The target is an anaerobic benzoate catabolism transcriptional regulator from Bacillus, or possibly one domain of it.

Target sequence: MASKEFGLYIKILREEKGFHSQRALSSKIGVSNATIARIERGETSASYETLCKMADVFSIDYRDLVDKQDSFEEPKEMTLHEKLKMLNEGQLRKINQLLDELLKGK

The site spans helical residues from K4 to E16 and from D64 to F72, plus a loop carrying E74, P75 and E77. The binder is an antibody Fv.

Starting design: VH: EVQLLESGGGLVQPGGSLRLSCAASGFTVERAEMSWVRQAPGKGLEWVSSISLGDDDTYYADSVKGRFTISRDNSKNTLYLQMNSLRAEDTAVYYCARMRTTEISPRRNQPVWGQGTTVTVSS VL: QAVLTQPASLSASPGASASLTCTLRSGISVGSYRIYWYQQKPGSPPQYLLRYKSDSSKQQGSGVPSRFSGSKDASANAGILLISGLQSEDEADYYCMIKRRKRLVFGGGTKLTVL

Predicted starting complex, target first:
């Protein structure tokens, strides 16, 4: 799961390694600027290939970046929609009855 | 290398206030996920508060919300816990802990604990 | 209902193995969480032992002997700390922890007695 904390780590690392813009890094490793931007905002995880390219350009062990990303990932909370999809028909009837009761109090 | 040193504990009456400090060395508190965890005498560990990487994201256990405030002073590399309206049940050893960090160091994101500071709330 | 449940105590003989469980509340899947383990001896702060999410996502704490290991029992919805080759110095309190909804959640702790 993508992490804002890993994104911040990548931003800090990029700047300390002399890449003062996202474009400077993306150009060097051959990915889109949008890819770097999404990673740094925590909107997407960096692929294994992207981590390897970053590690190479930063002169660090790629396994340290892989471990760092992994250590920051947290479970995604299920949305209401996702929870409802896991229920059987009887459970859904119970939920719908509860919703009916709550809507009466509007 | 990495060290956390808590201070500011003591004896205080119910309703009183204390400010705990946690001096960090070997890493930058601004770049770390920091927490306060307490342990009442003979009891287990209880999470109190955390501050995320960044100034705006603070989190509190329900038992301390509205009474305790976590903060940090990056110029002093120090984490704080302001404790107000103290109650007898707040009596505990208070630990400062670094959970995760964005430091570039090859050190991994592993938790580090301080030695603790004792808060006693008693009439 | 507690989020993490640990047995209050466990006894084992020197040289044996101890299996310490950390059970997640119904509705929270152990498979989704990284389980952190801490050891605490009397009068001392907790010490980080290891974390475990899967065999491909785990970490041994610095200086922690390999006889300490983590795993999960999916059918019991539990994290497991295995201590093999028990030594008298392993007598301690053991806590599990997860991070959930930006909060740290601790188990109640298990007091391990050796012999």
């Amino acid at each position: 799961m993508a992490s804002k904390e890993f994104g911040l780590y990548i931003k800090i690392l990029r700047e300390e390694k002399g890449f003062h813009s996202q474009r400077a890094l993306s150009s060097k490793i051959g990915v889109s600027n949008a890819t770097i931007a999404r990673i740094e905002r925590g909107e997407t995880s960096a692929s294994y290939e992207t981590l390897c390219k970053m590690a190479d350009v930063f002169s660090i062990d790629y396994r340290d970046l892989v471990d760092k990303q992994d250590s920051f990932e947290e479970p995604k909370e299920m949305t209401l929609h996702e929870k409802l999809k896991m229920l059987n028909e009887g459970q859904l009837r119970k939920i719908n009855q509860l919703l009916d009761e709550l809507l009466k109090g509007k | 290398e990495v060290q956390l040193l808590e201070s500011g504990g003591g004896l205080v009456q119910p309703g009183g206030s204390l400010r705990l400090s946690c001096a960090a060395s070997g890493f930058t508190v601004e770049r770390a996920e920091m927490s306060w965890v307490r342990q009442a005498p003979g009891k287990g560990l209880e999470w109190v508060s955390s501050i995320s990487l960044g100034d705006d994201d603070t989190y509190y256990a329900d038992s301390v919300k509205g009474r305790f405030t976590i903060s940090r002073d990056n110029s002093k590399n120090t984490l704080y816990l302001q404790m107000n309206s103290l109650r007898a049940e707040d009596t505990a050893v208070y630990y400062c802990a670094r959970m995760r960090t964005t430091e570039i160091s090859p050190r991994r994101n592993q938790p580090v604990w301080g030695q603790g500071t004792t808060v006693t709330v008693s009439s | 209902q507690a989020v993490l449940t640990q047995p209050a105590s466990l006894s084992a003989s020197p040289g044996a193995s101890a299996s310490l469980t950390c059970t997640l509340r119904s509705g929270i899947s152990v498979g989704s969480y990284r389980i952190y383990w801490y050891q605490q001896k009397p009068g001392s702060p907790p010490q980080y032992l290891l974390r475990y999410k899967s065999d491909s996502s785990k970490q041994q704490g610095s200086g922690v002997p390999s006889r300490f290991s983590g795993s999960k029992d999916a059918s019991a919805n539990a994290g497991i700390l295995l201590i093999s080759g028990l030594q008298s110095e392993d007598e301690a309190d053991y806590y599990c922890m997860i991070k959930r909804r930006k909060r740290l959640v601790f188990g109640g702790g298990t007091k391990l007695t050796v012999l």

Numbering is sequential along each chain. Binder residues are marked VH or VL, and unmarked residues are the target's. All structures and effects on binding here come from calculation, with none measured in a lab. Each step modifies the incumbent, the best design so far, and is compared with it.

## Step 1: VH 53 and 101

Q: What follows from L to Y at VH position 53 with T to V at VH position 101?

A: Computed binding goes down. In the incumbent, VH L53 rests against E5 and VH T101 makes a backbone hydrogen bond to K68. The variant cannot be placed reliably on the target, so its contacts offer no explanation.

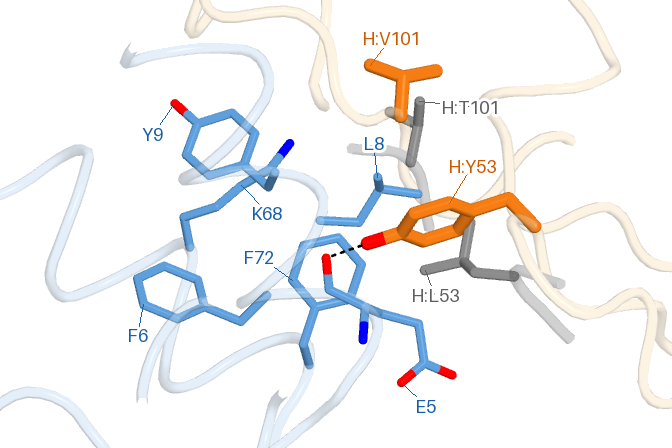
VH L53 to Y and VH T101 to V near E5 and K68, with old side chains gray, new ones orange and target residues blue. Throughout, dashed lines are the polar contacts of just the one model drawn; the text goes by what most predictions agree on, which may be fewer bonds.

## Step 2: VL 34

Q: How does R to I at VL position 34 fare?

A: It ranks higher and becomes the incumbent. Isoleucine gives up arginine's hydrogen bond to the D70 backbone but still packs against D70 and S71, while VL R101 and VL K102 gain backbone hydrogen bonds to E74. A compact nonpolar side chain may let the neighboring binder loop settle closer.

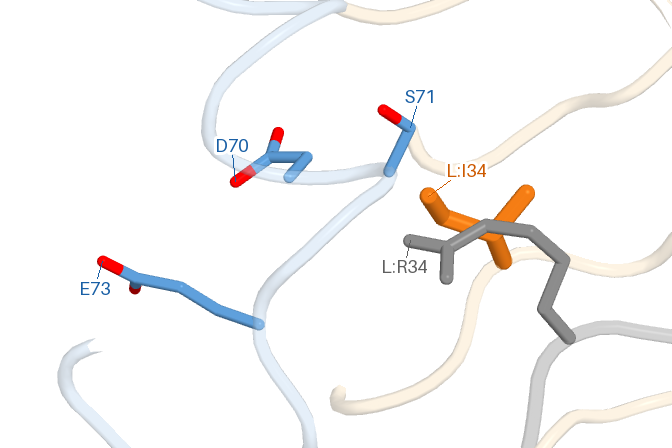
VL R34 to I, with D70, S71 and E73.

## Step 3: VL 33 and 99

Q: What about Y to R at VL position 33 with K to R at VL position 99?

A: The pair is predicted to boost binding and is carried forward. VL R33 keeps tyrosine's contact with P75 and adds a salt bridge to E77. VL R99 lies against E74, which lysine only grazed, and VH T102 gains contact with I12. Long, positive side chains plausibly suit the acidic target loop, though neither substitution is tested alone.

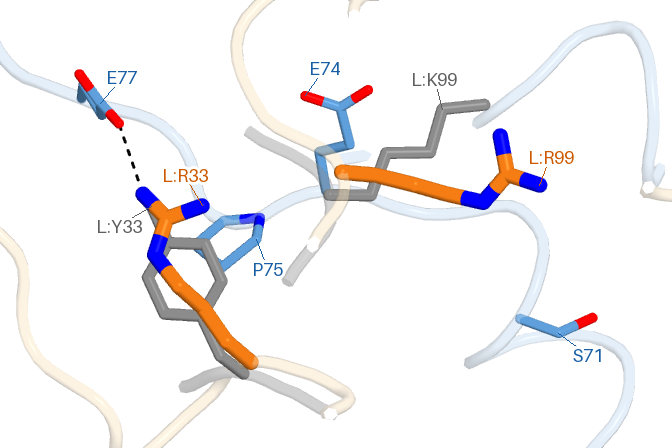
VL Y33 to R and VL K99 to R, with E74, P75 and E77.

## Step 4: VH 31 and VL 99

Q: What is the effect of R to Y at VH position 31 with R to E at VL position 99?

A: Computed binding drops sharply. VH Y31 keeps contact with I12 and adds L8, and VL K102 gains a salt bridge to E5. However, VL E99 loses the packing against E74 and only brushes S71. A negative charge near the acidic loop is a likely cost, but the tyrosine may contribute too.

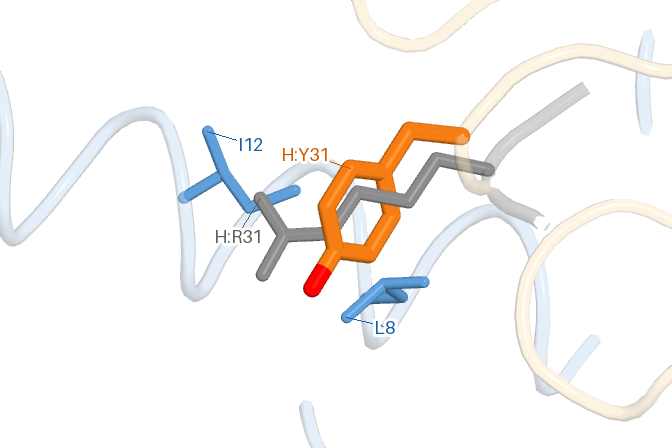
VH R31 to Y, with L8 and I12.

## Step 5: VL 100

Q: Where does R to Y at VL position 100 rank?

A: It ranks lower. The arginine packs against E77 and forms a salt bridge with it, whereas tyrosine finds no lasting contact. VL R33 also loses its bridge to E77, suggesting that these arginines work as a cluster.

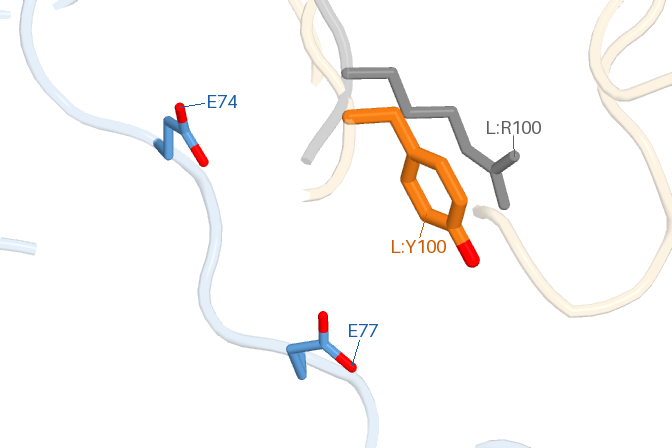
VL R100 to Y, with E74 and E77.

## Step 6: VH 53

Q: What does L to Y at VH position 53 do alone?

A: The variant scores below the incumbent. Tyrosine retains leucine's contacts with E5 and F72, reaches L8 and hydrogen-bonds to the E5 backbone. VH R31 gains a salt bridge to E16, while VH T102 loses contact with L8. These mostly added contacts do not readily explain the decline.

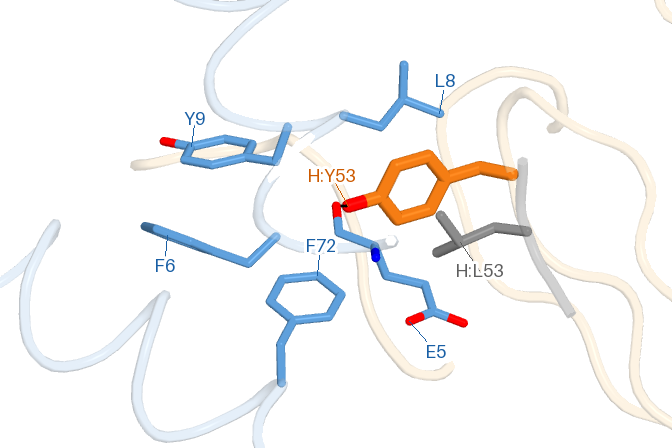
VH L53 to Y, with E5, L8 and F72.

## Step 7: VH 52 and VL 32

Q: What comes of S to Y at VH position 52 with S to L at VL position 32?

A: The pair is predicted to diminish binding greatly. Like the serines, VH Y52 hardly reaches E5 and VL L32 sits against P75. Elsewhere, VH D57 comes close to the similarly charged E5, VH T102 trades I12 for F72, VH L53 loses F72 and VL I34 loses S71. The added bulk may shift the interface unfavorably.

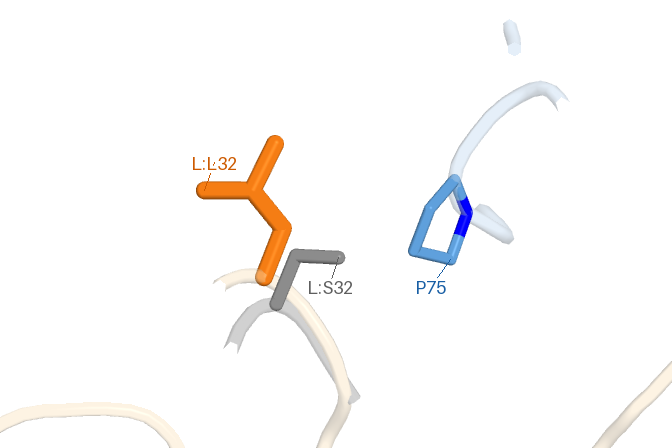
VL S32 to L, with P75.

## Step 8: VH 106 and VL 32

Q: How does P to Y at VH position 106 with S to F at VL position 32 compare?

A: It ranks far lower. VH Y106 packs against D64, which proline only skimmed, and VL F32 keeps the P75 contact. The contacts leave the drop unexplained, although losing proline's rigidity could unsettle the VH loop.

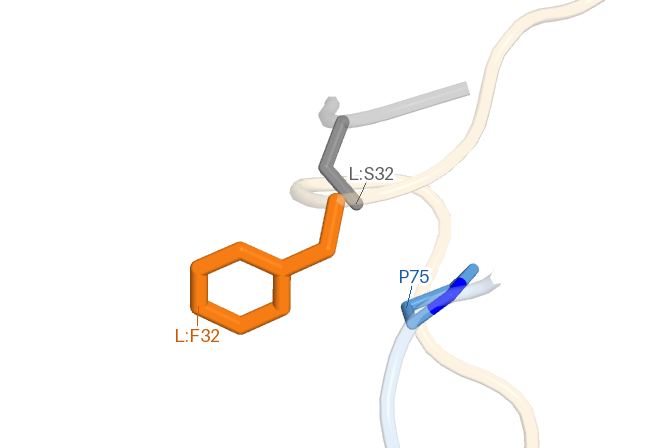
VL S32 to F, with P75.

## Step 9: VH 100 and 103

Q: What happens with R to L at VH position 100 and E to F at VH position 103?

A: Computed binding falls steeply. In the incumbent, VH R100 lies against F72 and hydrogen-bonds to its backbone, and VH E103 makes a backbone hydrogen bond to K68. The variant has no trustworthy modelled position, so any need for charged side chains here remains an inference.

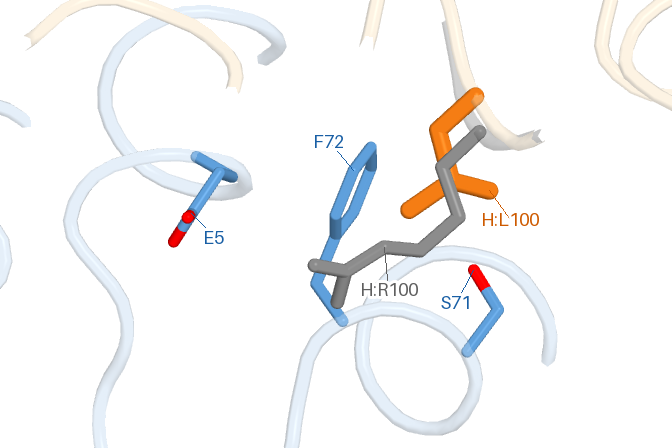
VH R100 to L, with the variant overlaid on the incumbent's pose beside E5, S71 and F72.

## Step 10: VH 109 and VL 51

Q: What follows from N to D at VH position 109 with R to K at VL position 51?

A: Computed binding goes up, and both substitutions join the incumbent. VH D109 forms a salt bridge with K68, which asparagine scarcely reached in the previous incumbent. VL K51, in the framework, gives up arginine's bridge to D67 and only grazes S71, and VH R100 loses its hydrogen bond to the F72 backbone. The new charge pair may outweigh those losses, but the substitutions are not tested separately.

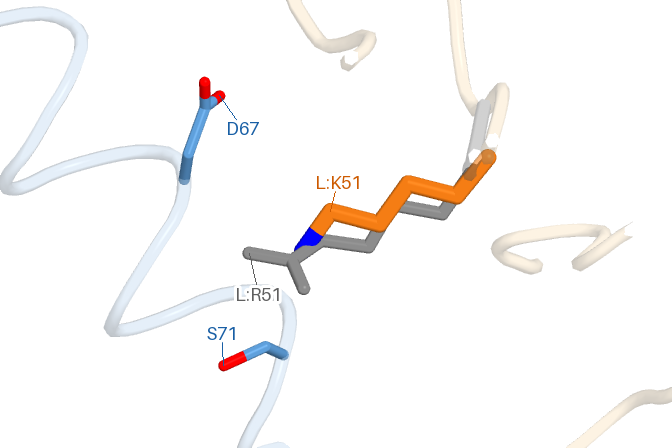
VL R51 to K, with D67 and S71.

## Step 11: VH 101 and VL 34

Q: What about T to S at VH position 101 with I to R at VL position 34?

A: This pair scores below the incumbent. VH S101 keeps the backbone hydrogen bond to K68, and VL R34 replaces packing against D70 and S71 with a salt bridge to D70. The result fits the preference for isoleucine in step 2, though losing threonine's methyl group may also matter.

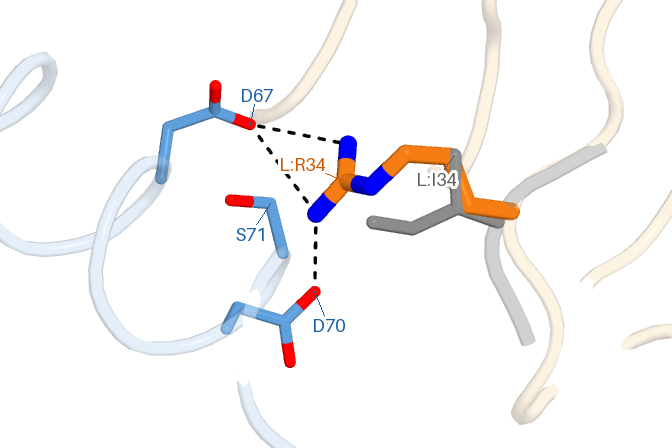
VL I34 to R, with D67, D70 and S71.

## Step 12: VL 32

Q: How does S to R at VL position 32 fare?

A: Computed binding is about level, and the incumbent stays. Arginine rests against P75 as serine does and gains no salt bridge, so positive charge near this loop seems to add little without a partner.

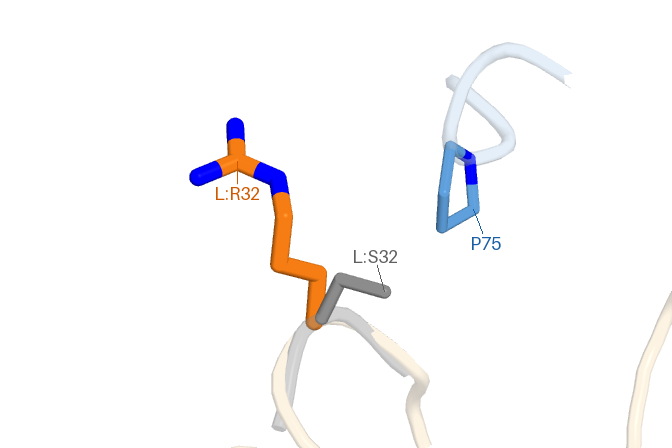
VL S32 to R, with P75.

## Step 13: VH 101

Q: What does T to G at VH position 101 do?

A: It is predicted to diminish binding. The backbone hydrogen bond to K68 survives, but VH I104 loses contact with E16. Meanwhile VH L53 reaches L8, and salt bridges form from VH R31 to E16 and from VL K102 to E5. The contacts give no clear reason. Since the valine and serine variants also rank lower, albeit with other substitutions, threonine's combination of branching and a hydroxyl may help shape the loop.

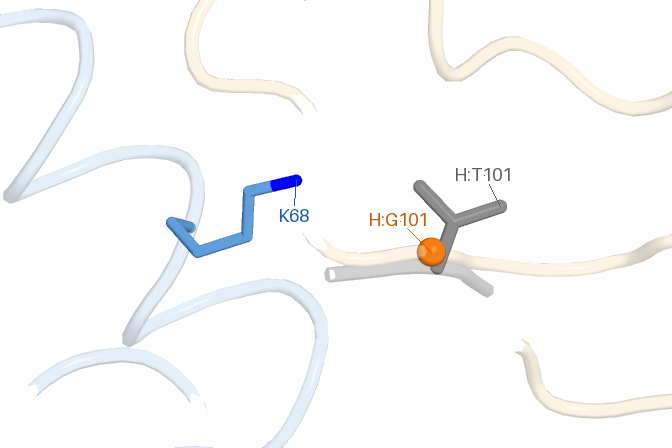
VH T101 to G, with K68.

## Step 14: VH 55 and VL 102

Q: Where does D to Q at VH position 55 with K to Y at VL position 102 rank?

A: It roughly ties with the incumbent, which is retained. VH Q55, like aspartate, only brushes K4. VL Y102 preserves the backbone hydrogen bond to E74, an interaction that need not depend on the side chain.

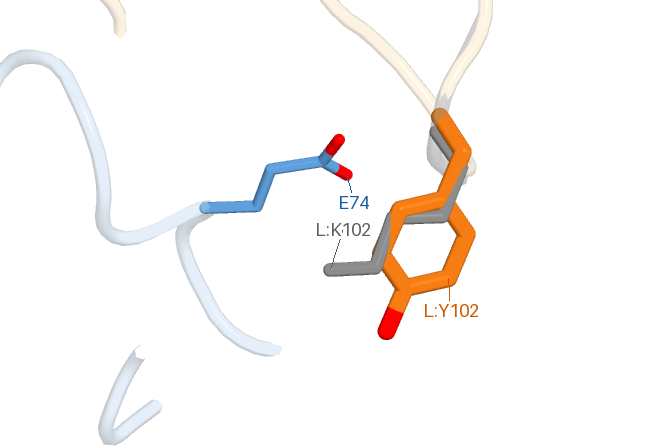
VL K102 to Y, with E74.

## What the predictions favor

The best design overall comes from step 10 and carries VH D109, VL R33, VL I34, VL K51 and VL R99. It ranks far above the start, and its interface is predicted with moderate confidence.

Final design: VH: EVQLLESGGGLVQPGGSLRLSCAASGFTVERAEMSWVRQAPGKGLEWVSSISLGDDDTYYADSVKGRFTISRDNSKNTLYLQMNSLRAEDTAVYYCARMRTTEISPRRDQPVWGQGTTVTVSS VL: QAVLTQPASLSASPGASASLTCTLRSGISVGSRIIYWYQQKPGSPPQYLLKYKSDSSKQQGSGVPSRFSGSKDASANAGILLISGLQSEDEADYYCMIRRRKRLVFGGGTKLTVL

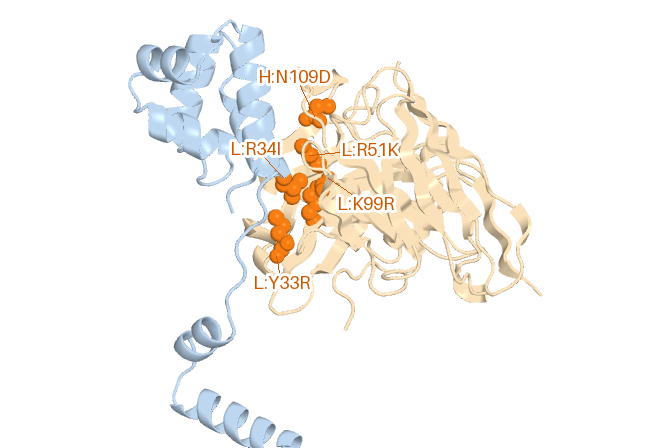
The final complex, with the target pale blue, the binder pale orange and side chains that differ from the start as orange spheres.

Along the helices, the predictions favor keeping VH CDR3 largely intact: VH R100 against E5 and F72, VH T101 and VH E103 making backbone hydrogen bonds to K68, VH T102 and VH I104 covering Y9, I12 and L13, and VH P106 beside D64. They also favor an acid at VH 109 facing K68, tested only together with VL K51.

At the acidic loop, they favor arginines at VL 33, VL 100 and VL 101 pairing with E77, and another at VL 99. Near D70, they favor nonpolar packing from VL I34 beside polar contacts from VL K53 and VL S57.

They disfavor tyrosine at VH 53 or VL 100 and glycine at VH 101. Paired substitutions also caution against an acid at VL 99, hydrophobic replacements at VH 100 and VH 103, and tyrosine at VH 52 or VH 106 combined with a large nonpolar residue at VL 32.